# Designing an antibody against Mediator subunit 11

The target was subunit 11 of Mediator, the complex that relays regulatory signals to RNA polymerase II. The site was a helical surface where small alanines lie among charged and polar side chains.

Target sequence: MATYSLANERLRALEDIEREIGAILQNAGTVILELSKEKSNERLLDRQAAAFTASVQHVEAELSAQIRYLTQPPCAIMDSHSRKK

The starting binder was an antibody Fv: VH: QVQLQQPGTELVNPGASLKMSCKTSGYSFTAYFMHWVKQTPGQGLEWIGAILPLTGLISYSQKFKGKATLTTDTSSSTAYMQLSSLTSEDSAVYYCARGSKNALAYWGQGTSVTVSS VL: QIVLTQSPSSLAVSVGEKVTLSCKSSQSLVLILSQKNALAWYQQKSGRSPKLLLHWASTRASGVPDRFTGSGSGTDFTLTISSVKAEDLAVYYCQQQLGYSLTFGGGTKLEIK

Folding the sequences together gives this model.
């Protein structure tokens, strides 16, 4: 068990959030380009808007969990990030 | 229409592995988590894990780490769950369900798995 | 991590009675931006897949009758059936998704006398 394994778990969660945010931005760019066309595909736009909304909801949920973890007071003297018992 | 199609039954031997499918249609496959849920008689619903094809993100319940493996095939819009080292305790109905609005709005009909000799 | 405790574990009521079912979370389910609660309710009839009744604690899914209402915030949530029908015989589950992970409550079995 590595001394930094809990920190690595937090970094992975943040990387997952970052990756999904990147996908949100890429999706938004695709929507903007489709809207710039003289003949927009309404079905594609509706699906992209729904996908965008879904990803935002995923990220909000995980950010809520991460912020709550970071703002928790340490358990008494038993610190879950410590190698002490 | 969002549809999730699962095989109805699977009979398997103890110690074997089983890979079950959830074939999807009617939505953007990569943008939504696909969840897997176990239900045995006398026990409630147990969340196994979920996979987001868009990013490859997988989240497992601690109970099912090492037991379940989630994968997808984007070209066929199909999600898979593999269960390893099967025992009689793995006999259950397994659902796939698509996430939406912090909930599971669309469910497959379930795959009934029986582990027997 | 997040534990959902449902009560009662079972109950029997007559058609037309009002029913309240409880779901308590070990942690707050409030989402930081939208201020919605990441809590859903499901109905499962014997031999069938669960059916989503409510999401975000109180928002009815499409096609769910008005007699099903949800309330509560933070850690304490209630599903109310204002006038039970015979077809409401089922097990009811709550579910949380604060994060990428998800858990279910243990369920409440509703029987009709």
């Amino acid at each position: 068990m590595a001394t930094y394994s809990l920190a690595n778990e937090r970094l992975r969660a943040l990387e997952d959030i970052e990756r999904e945010i990147g996908a949100i931005l890429q999706n938004a760019g695709t929507v903007i380009l489709e809207l710039s066309k003289e003949k927009s595909n309404e079905r594609l736009l509706d699906r992209q808007a729904a996908a965008f909304t879904a990803s935002v909801q995923h990220v909000e949920a995980e950010l809520s969990a991460q912020i709550r973890y970071l703002t928790q007071p340490p358990c008494a003297i038993m610190d879950s990030h410590s190698r002490k018992k | 229409q969002v549809q999730l199609q699962q095989p109805g039954t699977e009979l398997v031997n103890p110690g074997a592995s089983l890979k079950m499918s959830c074939k999807t249609s009617g939505y953007s496959f990569t943008a939504y988590f696909m969840h897997w849920v176990k239900q045995t008689p006398g026990q409630g619903l147990e969340w196994i894990g979920a996979i987001l094809p868009l990013t490859g993100l997988i989240s497992y319940s601690q109970k099912f780490k090492g037991k379940a493996t989630l994968t997808t095939d984007t070209s066929s819009s199909t999600a898979y769950m593999q269960l390893s080292s099967l025992t009689s305790e793995d006999s259950a109905v397994y659902y796939c369900a698509r996430g939406s609005k912090n909930a599971l709005a669309y469910w497959g009909q379930g795959t009934s798995v029986t582990v027997s000799s | 991590q997040i534990v959902l405790t449902q009560s009662p574990s079972s109950l029997a009521v007559s058609v037309g009675e009002k029913v309240t079912l409880s779901c308590k979370s070990s942690q707050s389910l409030v989402l930081i931006l939208s201020q919605k609660n990441a809590l859903a309710w499901y109905q499962q009839k014997s031999g069938r897949s669960p059916k989503l009744l409510l999401h975000w604690a109180s928002t009815r899914a499409s096609g769910v009758p008005d007699r099903f209402t949800g309330s509560g915030s933070g850690t304490d949530f209630t599903l109310t059936i204002s006038s039970v029908k015979a077809e409401d015989l089922a097990v009811y589950y709550c579910q949380q998704q604060l994060g990428y992970s998800l858990t279910f409550g243990g369920g409440t079995k509703l029987e009709i006398k």

Heavy and light chain residues carry the prefixes H: and L:, numbered sequentially along each chain rather than by an antibody scheme. Unprefixed residues, such as the histidine H58, belong to the target. A script chose the substitutions and applied each set to the best design so far, the current lead. All structures and outcomes are model predictions, and experiments might show something different.

## Variant 1

The substitutions were F to Y at position H:33, N to L at H:102 and I to L at L:32. Originally, H:F33 rested on H58, H:N102 grazed Q57 and A61, and L:I32 lay against L63, S64 and I67. Their predicted effect was to reduce binding, so the starting design remained the current lead.

H:Y33 hydrogen-bonded to E20 and H:L102 met Q57 and H58, but L:L32 lost L63. The pose also shifted, separating H:L52 from E20 and H:L54 from A23, which may have outweighed the gains.

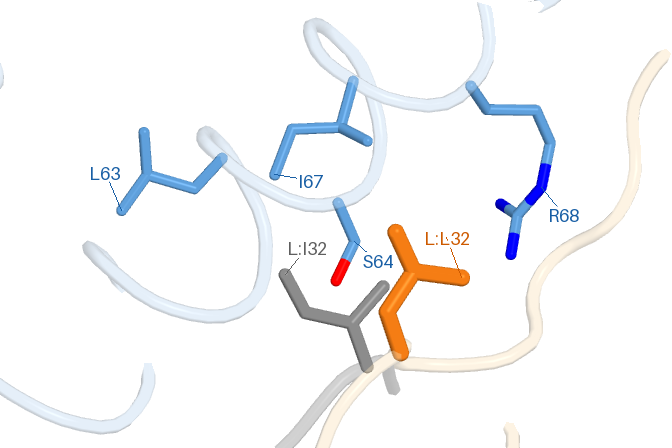
I to L at L:32 beside L63, S64, I67 and R68, with the old side chain gray, the new one orange and target residues blue. Here and below, any dashes link polar atoms that lie close in one sampled model; some don't hold up in repeat predictions, and the text doesn't count them.

## Variant 2

L to M at position H:54 replaced a contact with A23, while Y to R at L:100 replaced a ring that hydrogen-bonded to E20 and lay against H58 and E62. The pair seemed to diminish predicted affinity and was dropped.

H:M54 only brushed N27. L:R100 formed a salt bridge with D16 but gave up E20 and H58, suggesting that a charge pair was poor compensation for tyrosine's ring and hydroxyl.

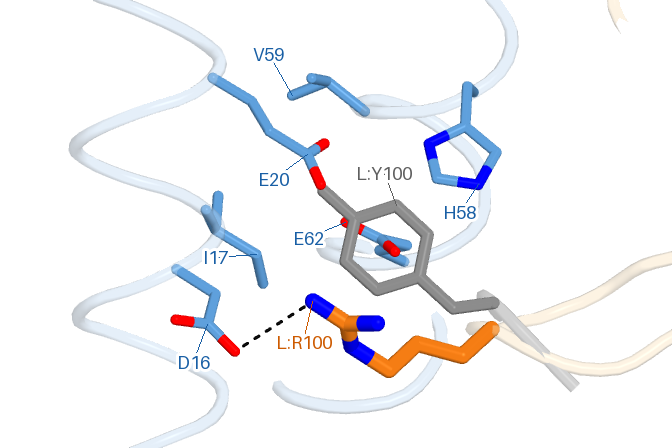
Y to R at L:100, near D16, E20, H58 and E62.

## Variant 3

This variant combined F to Q at position H:33, whose ring sat on H58, with L to E at L:29, which skimmed R68. Computed binding came out far weaker than for the current lead, and neither was kept.

No reliable pose emerged, so contacts cannot explain the result. Losing the aromatic face against H58 is one possible cause.

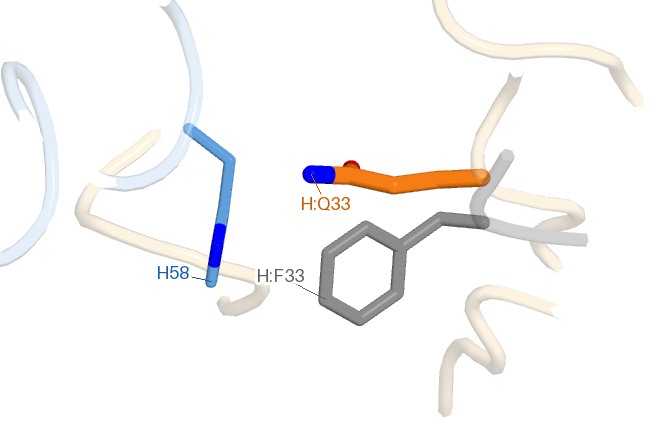
F to Q at H:33, beside H58.

## Variant 4

Three leucines changed: L to K at position H:54, L to I at L:29 and L to S at L:98. They had, respectively, rested on A23, skimmed R68 and covered A65. A binder carrying all three was expected to lose a great deal of affinity, and the set was discarded.

Its placement on the target was uncertain. Lysine and serine are plausibly poor partners for alanine methyl groups, though neither was tested alone.

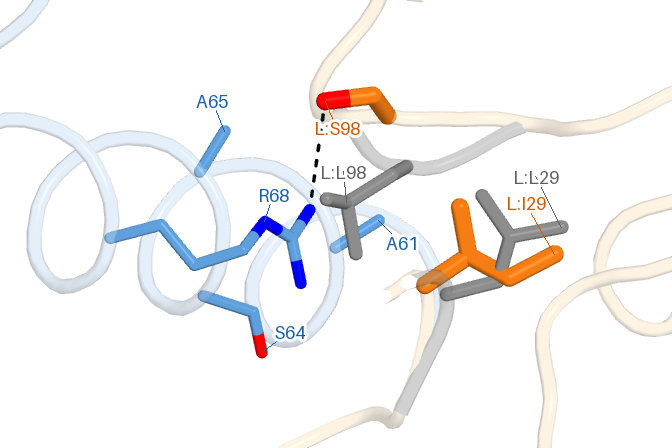
L to S at L:98 and L to I at L:29, near A61, S64, A65 and R68.

## Variant 5

Next came F to Y at position H:33, L to F at H:52 and L to M at H:57, where the old residues touched H58, E20 and D16, respectively. Together they yielded a tighter predicted binder, which became the current lead.

H:Y33 stayed against H58 and added hydrogen bonds to it and E20. H:F52 settled on A51, and H:M57 spanned D16 and E20, while H:L54 and H:T55 loosened from A23 and R19. Since the same tyrosine appeared in the unsuccessful variant 1, any benefit from it probably depended on the accompanying changes.

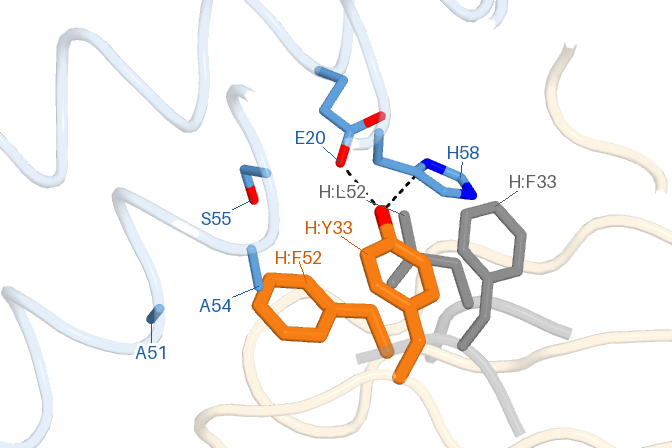
F to Y at H:33 and L to F at H:52, near E20, A51, A54 and H58.

## Variant 6

L to F at position H:54 was paired with I to L at L:32. H:L54 had only brushed N27, Q48 and A51, while L:I32 lay on S64 and I67. The pair did essentially nothing to modelled binding, and the current lead stood.

H:F54 pressed more closely on those same neighbors, and L:L32 reproduced the isoleucine's contacts. H:Y33 lost its hydrogen bond to H58, perhaps offsetting the extra packing.

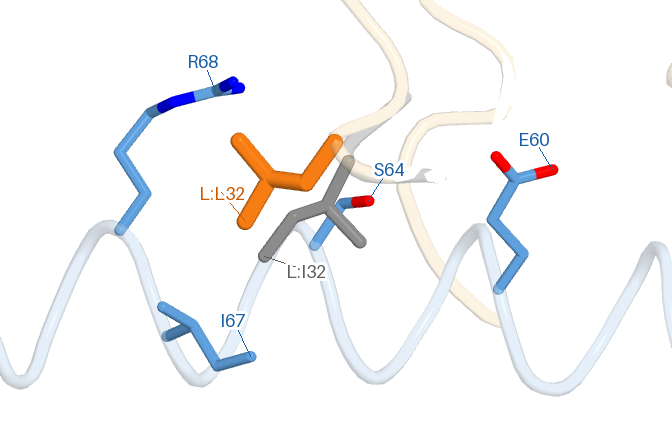
I to L at L:32, near E60, S64, I67 and R68.

## Variant 7

Here the substitutions were Y to V at position H:33, F to R at H:52 and Y to P at L:100. Both tyrosines had engaged E20 and H58, L:Y100 also touched D16, I17 and E62, and H:F52 covered A51. Predicted affinity fell sharply, and the variant was rejected.

There was no trustworthy pose to inspect. Removing three aromatic rings probably stripped away central packing, but the blame cannot be divided among them.

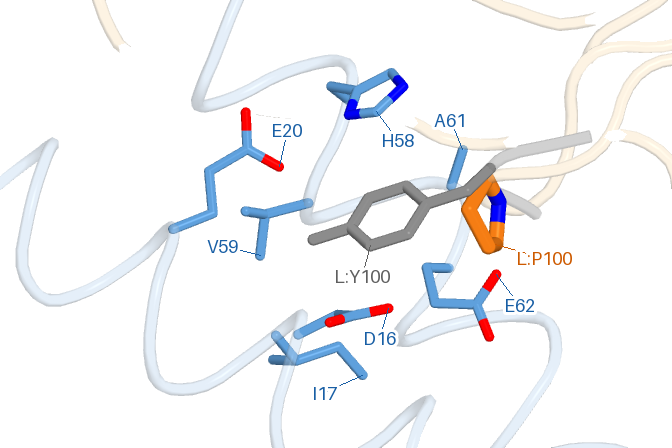
Y to P at L:100, overlaid on the earlier design's pose, near D16, E20, H58 and E62.

## Variant 8

S to R at position H:28 changed a residue lying against R47. S to G at L:28 changed one that touched R68 and hydrogen-bonded to it through the backbone. Modelled binding came out far weaker than for the current lead, so both serines stayed.

H:R28 sat against R43 and R47, where repulsion between positive charges is a likely penalty. L:G28 kept the backbone bond but lost the packing on R68, which may have added to the cost.

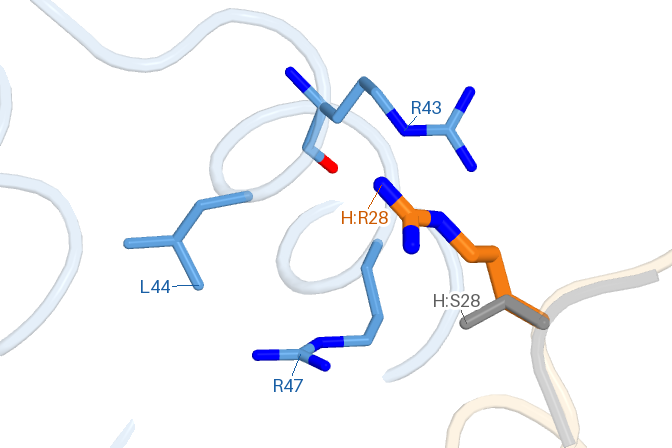
S to R at H:28, near R43, L44 and R47.

## Variant 9

L to F at position H:54 and I to L at L:32 returned, joined by N to L at H:102. H:L54 had skimmed N27, Q48 and A51, L:I32 lay on S64 and I67, and H:N102 grazed Q57 and A61. With this trio, affinity was expected to rise, and all three were carried forward.

H:F54 and L:L32 sat as in variant 6, while H:L102 leaned on Q57 and H58. L:Q97 replaced H:Y33 as a hydrogen-bond partner of H58, and backbone bonds to Q57 and A61 disappeared. Only H:L102 distinguished this design from variant 6, so it earns the credit in this setting, probably for covering surface that asparagine had hardly reached. It had not been enough in variant 1, where the pose shifted.

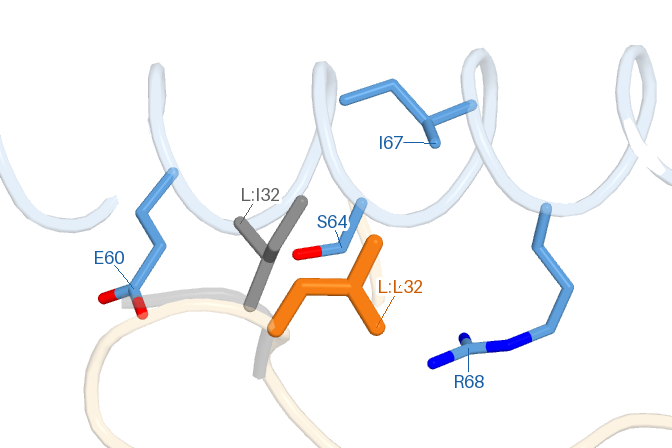
I to L at L:32, with E60, S64, I67 and R68 alongside.

## Variant 10

Y to F at position H:33 and F to L at H:54 restored two starting residues. H:Y33 had bonded to E20 and touched A54 and H58, while H:F54 covered N27, Q48 and A51. The reversions yielded a binder predicted to be about equivalent to the current lead, which was retained.

H:F33 kept its packing without the E20 bond, and H:L54 made only glancing contact. A restored backbone bond between L:G99 and A61 may have compensated. Neither the hydroxyl nor the H:54 ring looked essential here.

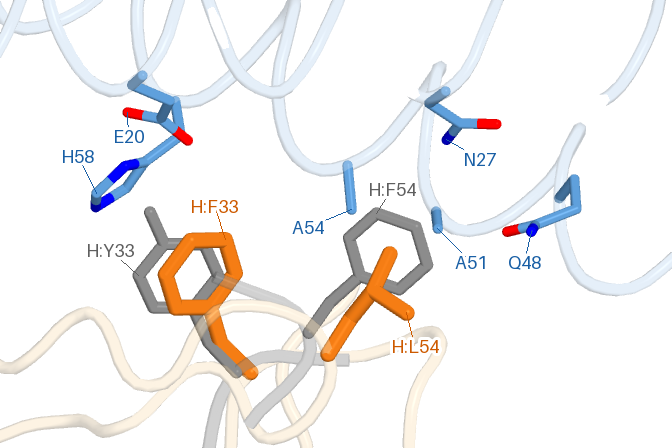
Y to F at H:33 and F to L at H:54, near E20, N27, Q48, A51 and H58.

## Variant 11

This set comprised S to A at position H:28, Q to Y at L:35 and L to I at L:98. The old residues respectively touched R47, grazed E60 and covered A65. The computed effect on binding was essentially nil, and none was adopted.

H:A28 still met R47, suggesting that the serine hydroxyl mattered little. L:Y35 remained peripheral, and L:I98 loosened from A65, perhaps balanced by L:G99 regaining its backbone bond to A61.

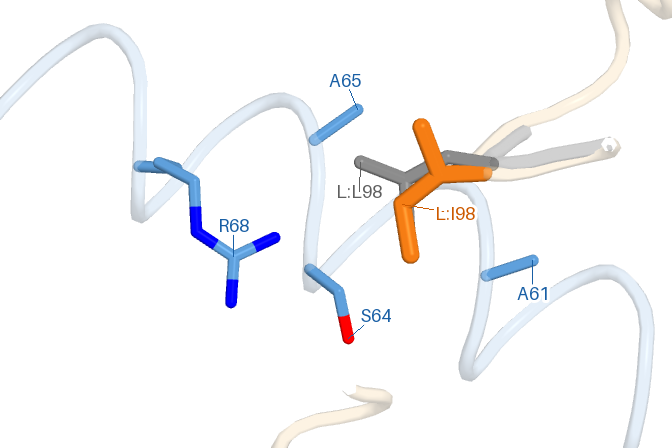
L to I at L:98, near A61, S64, A65 and R68.

## Variant 12

T to M at position H:55 came with G to N at H:99. The threonine had hardly reached A23, and the glycine had no consistent target contact. The pair seemed to enhance predicted affinity and entered the current lead.

H:M55 stretched across R19, E20 and A23, and nearby H:M57 gained R19, whereas H:N99 merely brushed H58. Methionine is the likelier contributor, since its flexible chain can lie along the carbon stems of charged residues, but the two arrived together.

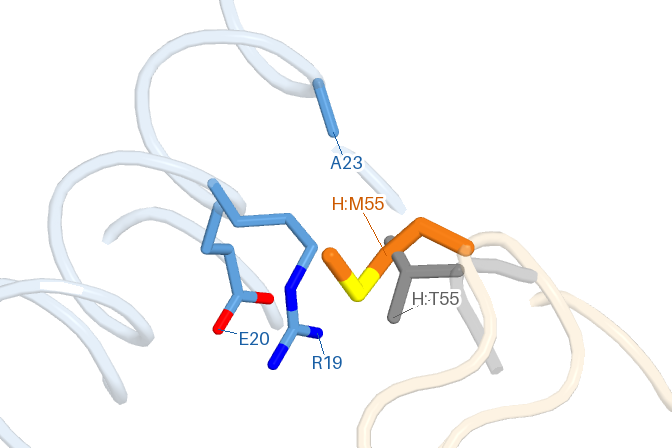
T to M at H:55, beside R19, E20 and A23.

## Variant 13

F to L at position H:52 replaced the ring on A51 and A54, and L to Y at L:32 enlarged the side chain on S64 and I67. Predicted binding came out far weaker than for the current lead, and both were dropped.

L:Y32 preserved the leucine's contacts. H:L52, however, left the alanines and only grazed E20, while H:M55 lost R19 and E20. The phenylalanine may therefore have helped seat its whole loop, although a cost from the tyrosine cannot be excluded.

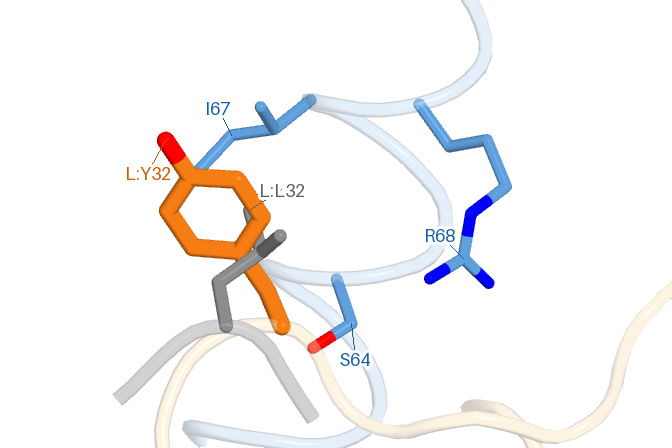
L to Y at L:32, beside S64, I67 and R68.

## Variant 14

The substitutions were Y to F at position H:33, F to L at H:54 and M to T at H:55. H:Y33 had engaged E20 and H58, H:F54 covered N27, Q48 and A51, and H:M55 spanned R19, E20 and A23. A binder carrying these was expected to suffer a large fall in affinity, so the current lead stayed.

H:F33 kept H58, H:L54 made slight contact, and H:T55 traded broad packing for a hydrogen bond to E20, while L:Y100 lost its own bond there. The first two reversions were tolerated in variant 10, which points toward the loss of methionine, though that earlier background also lacked H:N99.

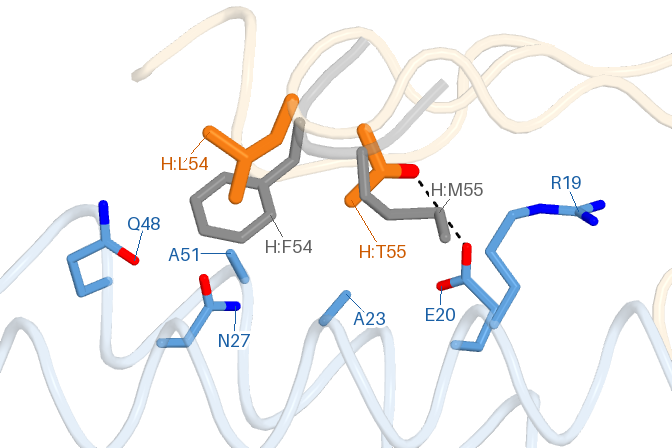
M to T at H:55 and F to L at H:54, near R19, E20, A23, N27, Q48 and A51.

## Variant 15

This variant made M to Q at position H:57, V to E at L:30 and L to N at L:31. H:M57 had rested on D16 and R19, L:V30 bonded to R68 through its backbone, and L:L31 covered E60 and A61. The changes yielded a looser binder in the model and were set aside.

H:Q57 hydrogen-bonded to R19 and the D16 backbone, L:N31 to the E60 backbone, and L:E30 formed no salt bridge. Meanwhile, L:S28 lost R68. The new bonds may not have repaid the cost of pulling polar groups out of water.

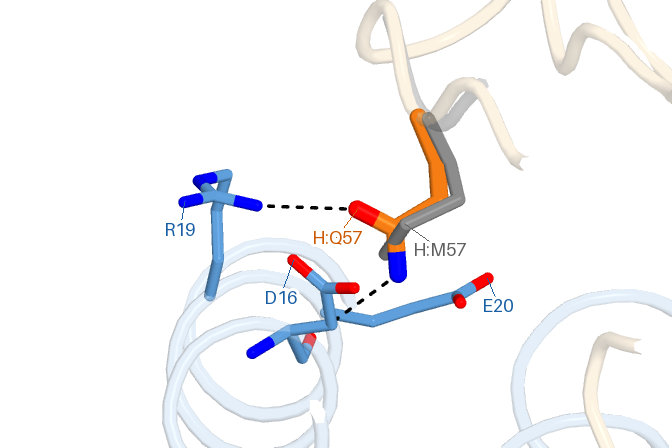
M to Q at H:57, beside D16, R19 and E20.

## Variant 16

Y to L at position H:32, S to W at L:28 and Y to S at L:100 were tried together. H:Y32 had touched A50, L:S28 held R68, and L:Y100 engaged D16, E20, H58 and E62. Their predicted effect was to reduce binding greatly, and none was kept.

L:W28 retained R68, but H:L32 only skimmed A54, and L:S100 bonded to E62 alone. H:F52 also left A51 and A54. Lost aromatic packing is the likely explanation, consistent with the earlier replacements of L:Y100.

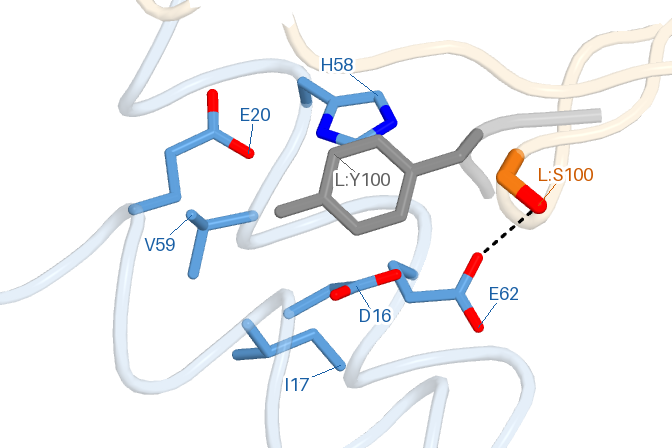
Y to S at L:100, near D16, E20, H58 and E62.

## Variant 17

The changes were Y to H at position H:33, S to Y at L:28 and L to M at L:31. Beforehand, H:Y33 engaged E20 and H58, L:S28 held R68, and L:L31 covered E60 and A61. The set seemed to diminish computed affinity and was rejected.

All three still packed against H58, R68, or E60 and A61, but H:H33 lacked the E20 hydrogen bond and L:Y28 the backbone bond to R68. Because variant 10 tolerated losing the former, the latter may have mattered more, along with H:F52 leaving A54 and H:M57 leaving R19.

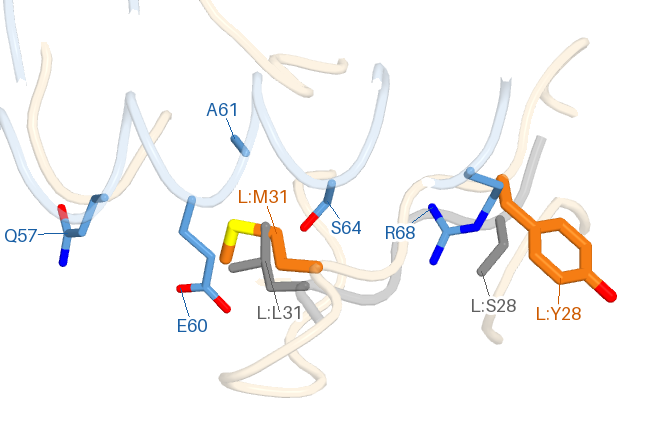
L to M at L:31 and S to Y at L:28, near E60, A61, S64 and R68.

## Variant 18

A to E at position H:31 accompanied F to Y at H:54. The alanine had nestled against R47, A50 and A51, and the phenylalanine against N27, Q48 and A51. Modelled binding came out far weaker than for the current lead, and neither was adopted.

H:E31 kept only A51, forming no salt bridge with R47. H:Y54 moved to A23, and H:F52 lost A51. This snug patch probably had little room for added bulk and polarity.

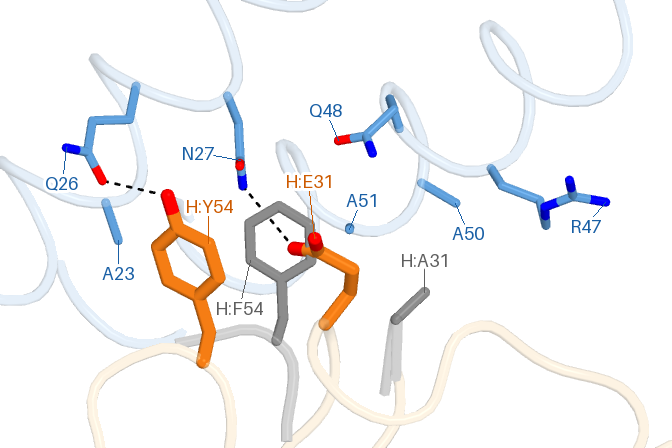
A to E at H:31 and F to Y at H:54, near A23, N27, R47, Q48, A50 and A51.

## The final design

The best design was variant 12: VH: QVQLQQPGTELVNPGASLKMSCKTSGYSFTAYYMHWVKQTPGQGLEWIGAIFPFMGMISYSQKFKGKATLTTDTSSSTAYMQLSSLTSEDSAVYYCARNSKLALAYWGQGTSVTVSS VL: QIVLTQSPSSLAVSVGEKVTLSCKSSQSLVLLLSQKNALAWYQQKSGRSPKLLLHWASTRASGVPDRFTGSGSGTDFTLTISSVKAEDLAVYYCQQQLGYSLTFGGGTKLEIK

It carried H:Y33, H:F52 and H:M57 from variant 5, H:F54, H:L102 and L:L32 from variant 9, and H:M55 and H:N99 from variant 12. Its predicted binding was far better than the starting design's, and its interface was modelled with confidence.

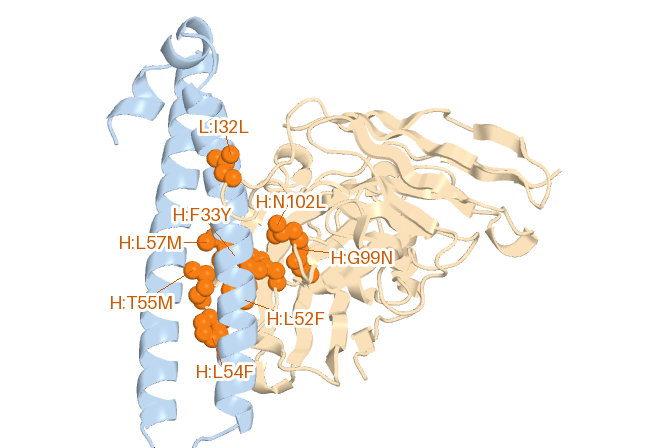
The final complex, with the target pale blue, the binder pale orange and side chains that differ from the start as orange spheres.

## What this target wants

The predictions favor an aromatic center: tyrosine at L:100 linking E20, H58 and E62, tyrosine or phenylalanine at H:33 against H58, and phenylalanine at H:52 over A51 and A54. Around it they favor nonpolar packing, with methionines at H:55 and H:57 along the helix from D16 to A23, and leucine at H:102 on Q57 and H58. Phenylalanine fitted at H:54 without a clear advantage of its own.

Toward the edges, the favored designs kept small residues at H:28 and H:31 near R47, and aliphatic ones at L:31, L:32 and L:98 along the stretch from E60 to I67. They also preserved light chain backbone bonds to E60, S64 and R68.

The predictions argue against placing positive charge beside R43 and R47, crowding the A51 patch with polar groups, removing the central rings, or exchanging broad packing for new hydrogen bonds. Every variant combined substitutions, so most of these preferences remain inferences about residues working together.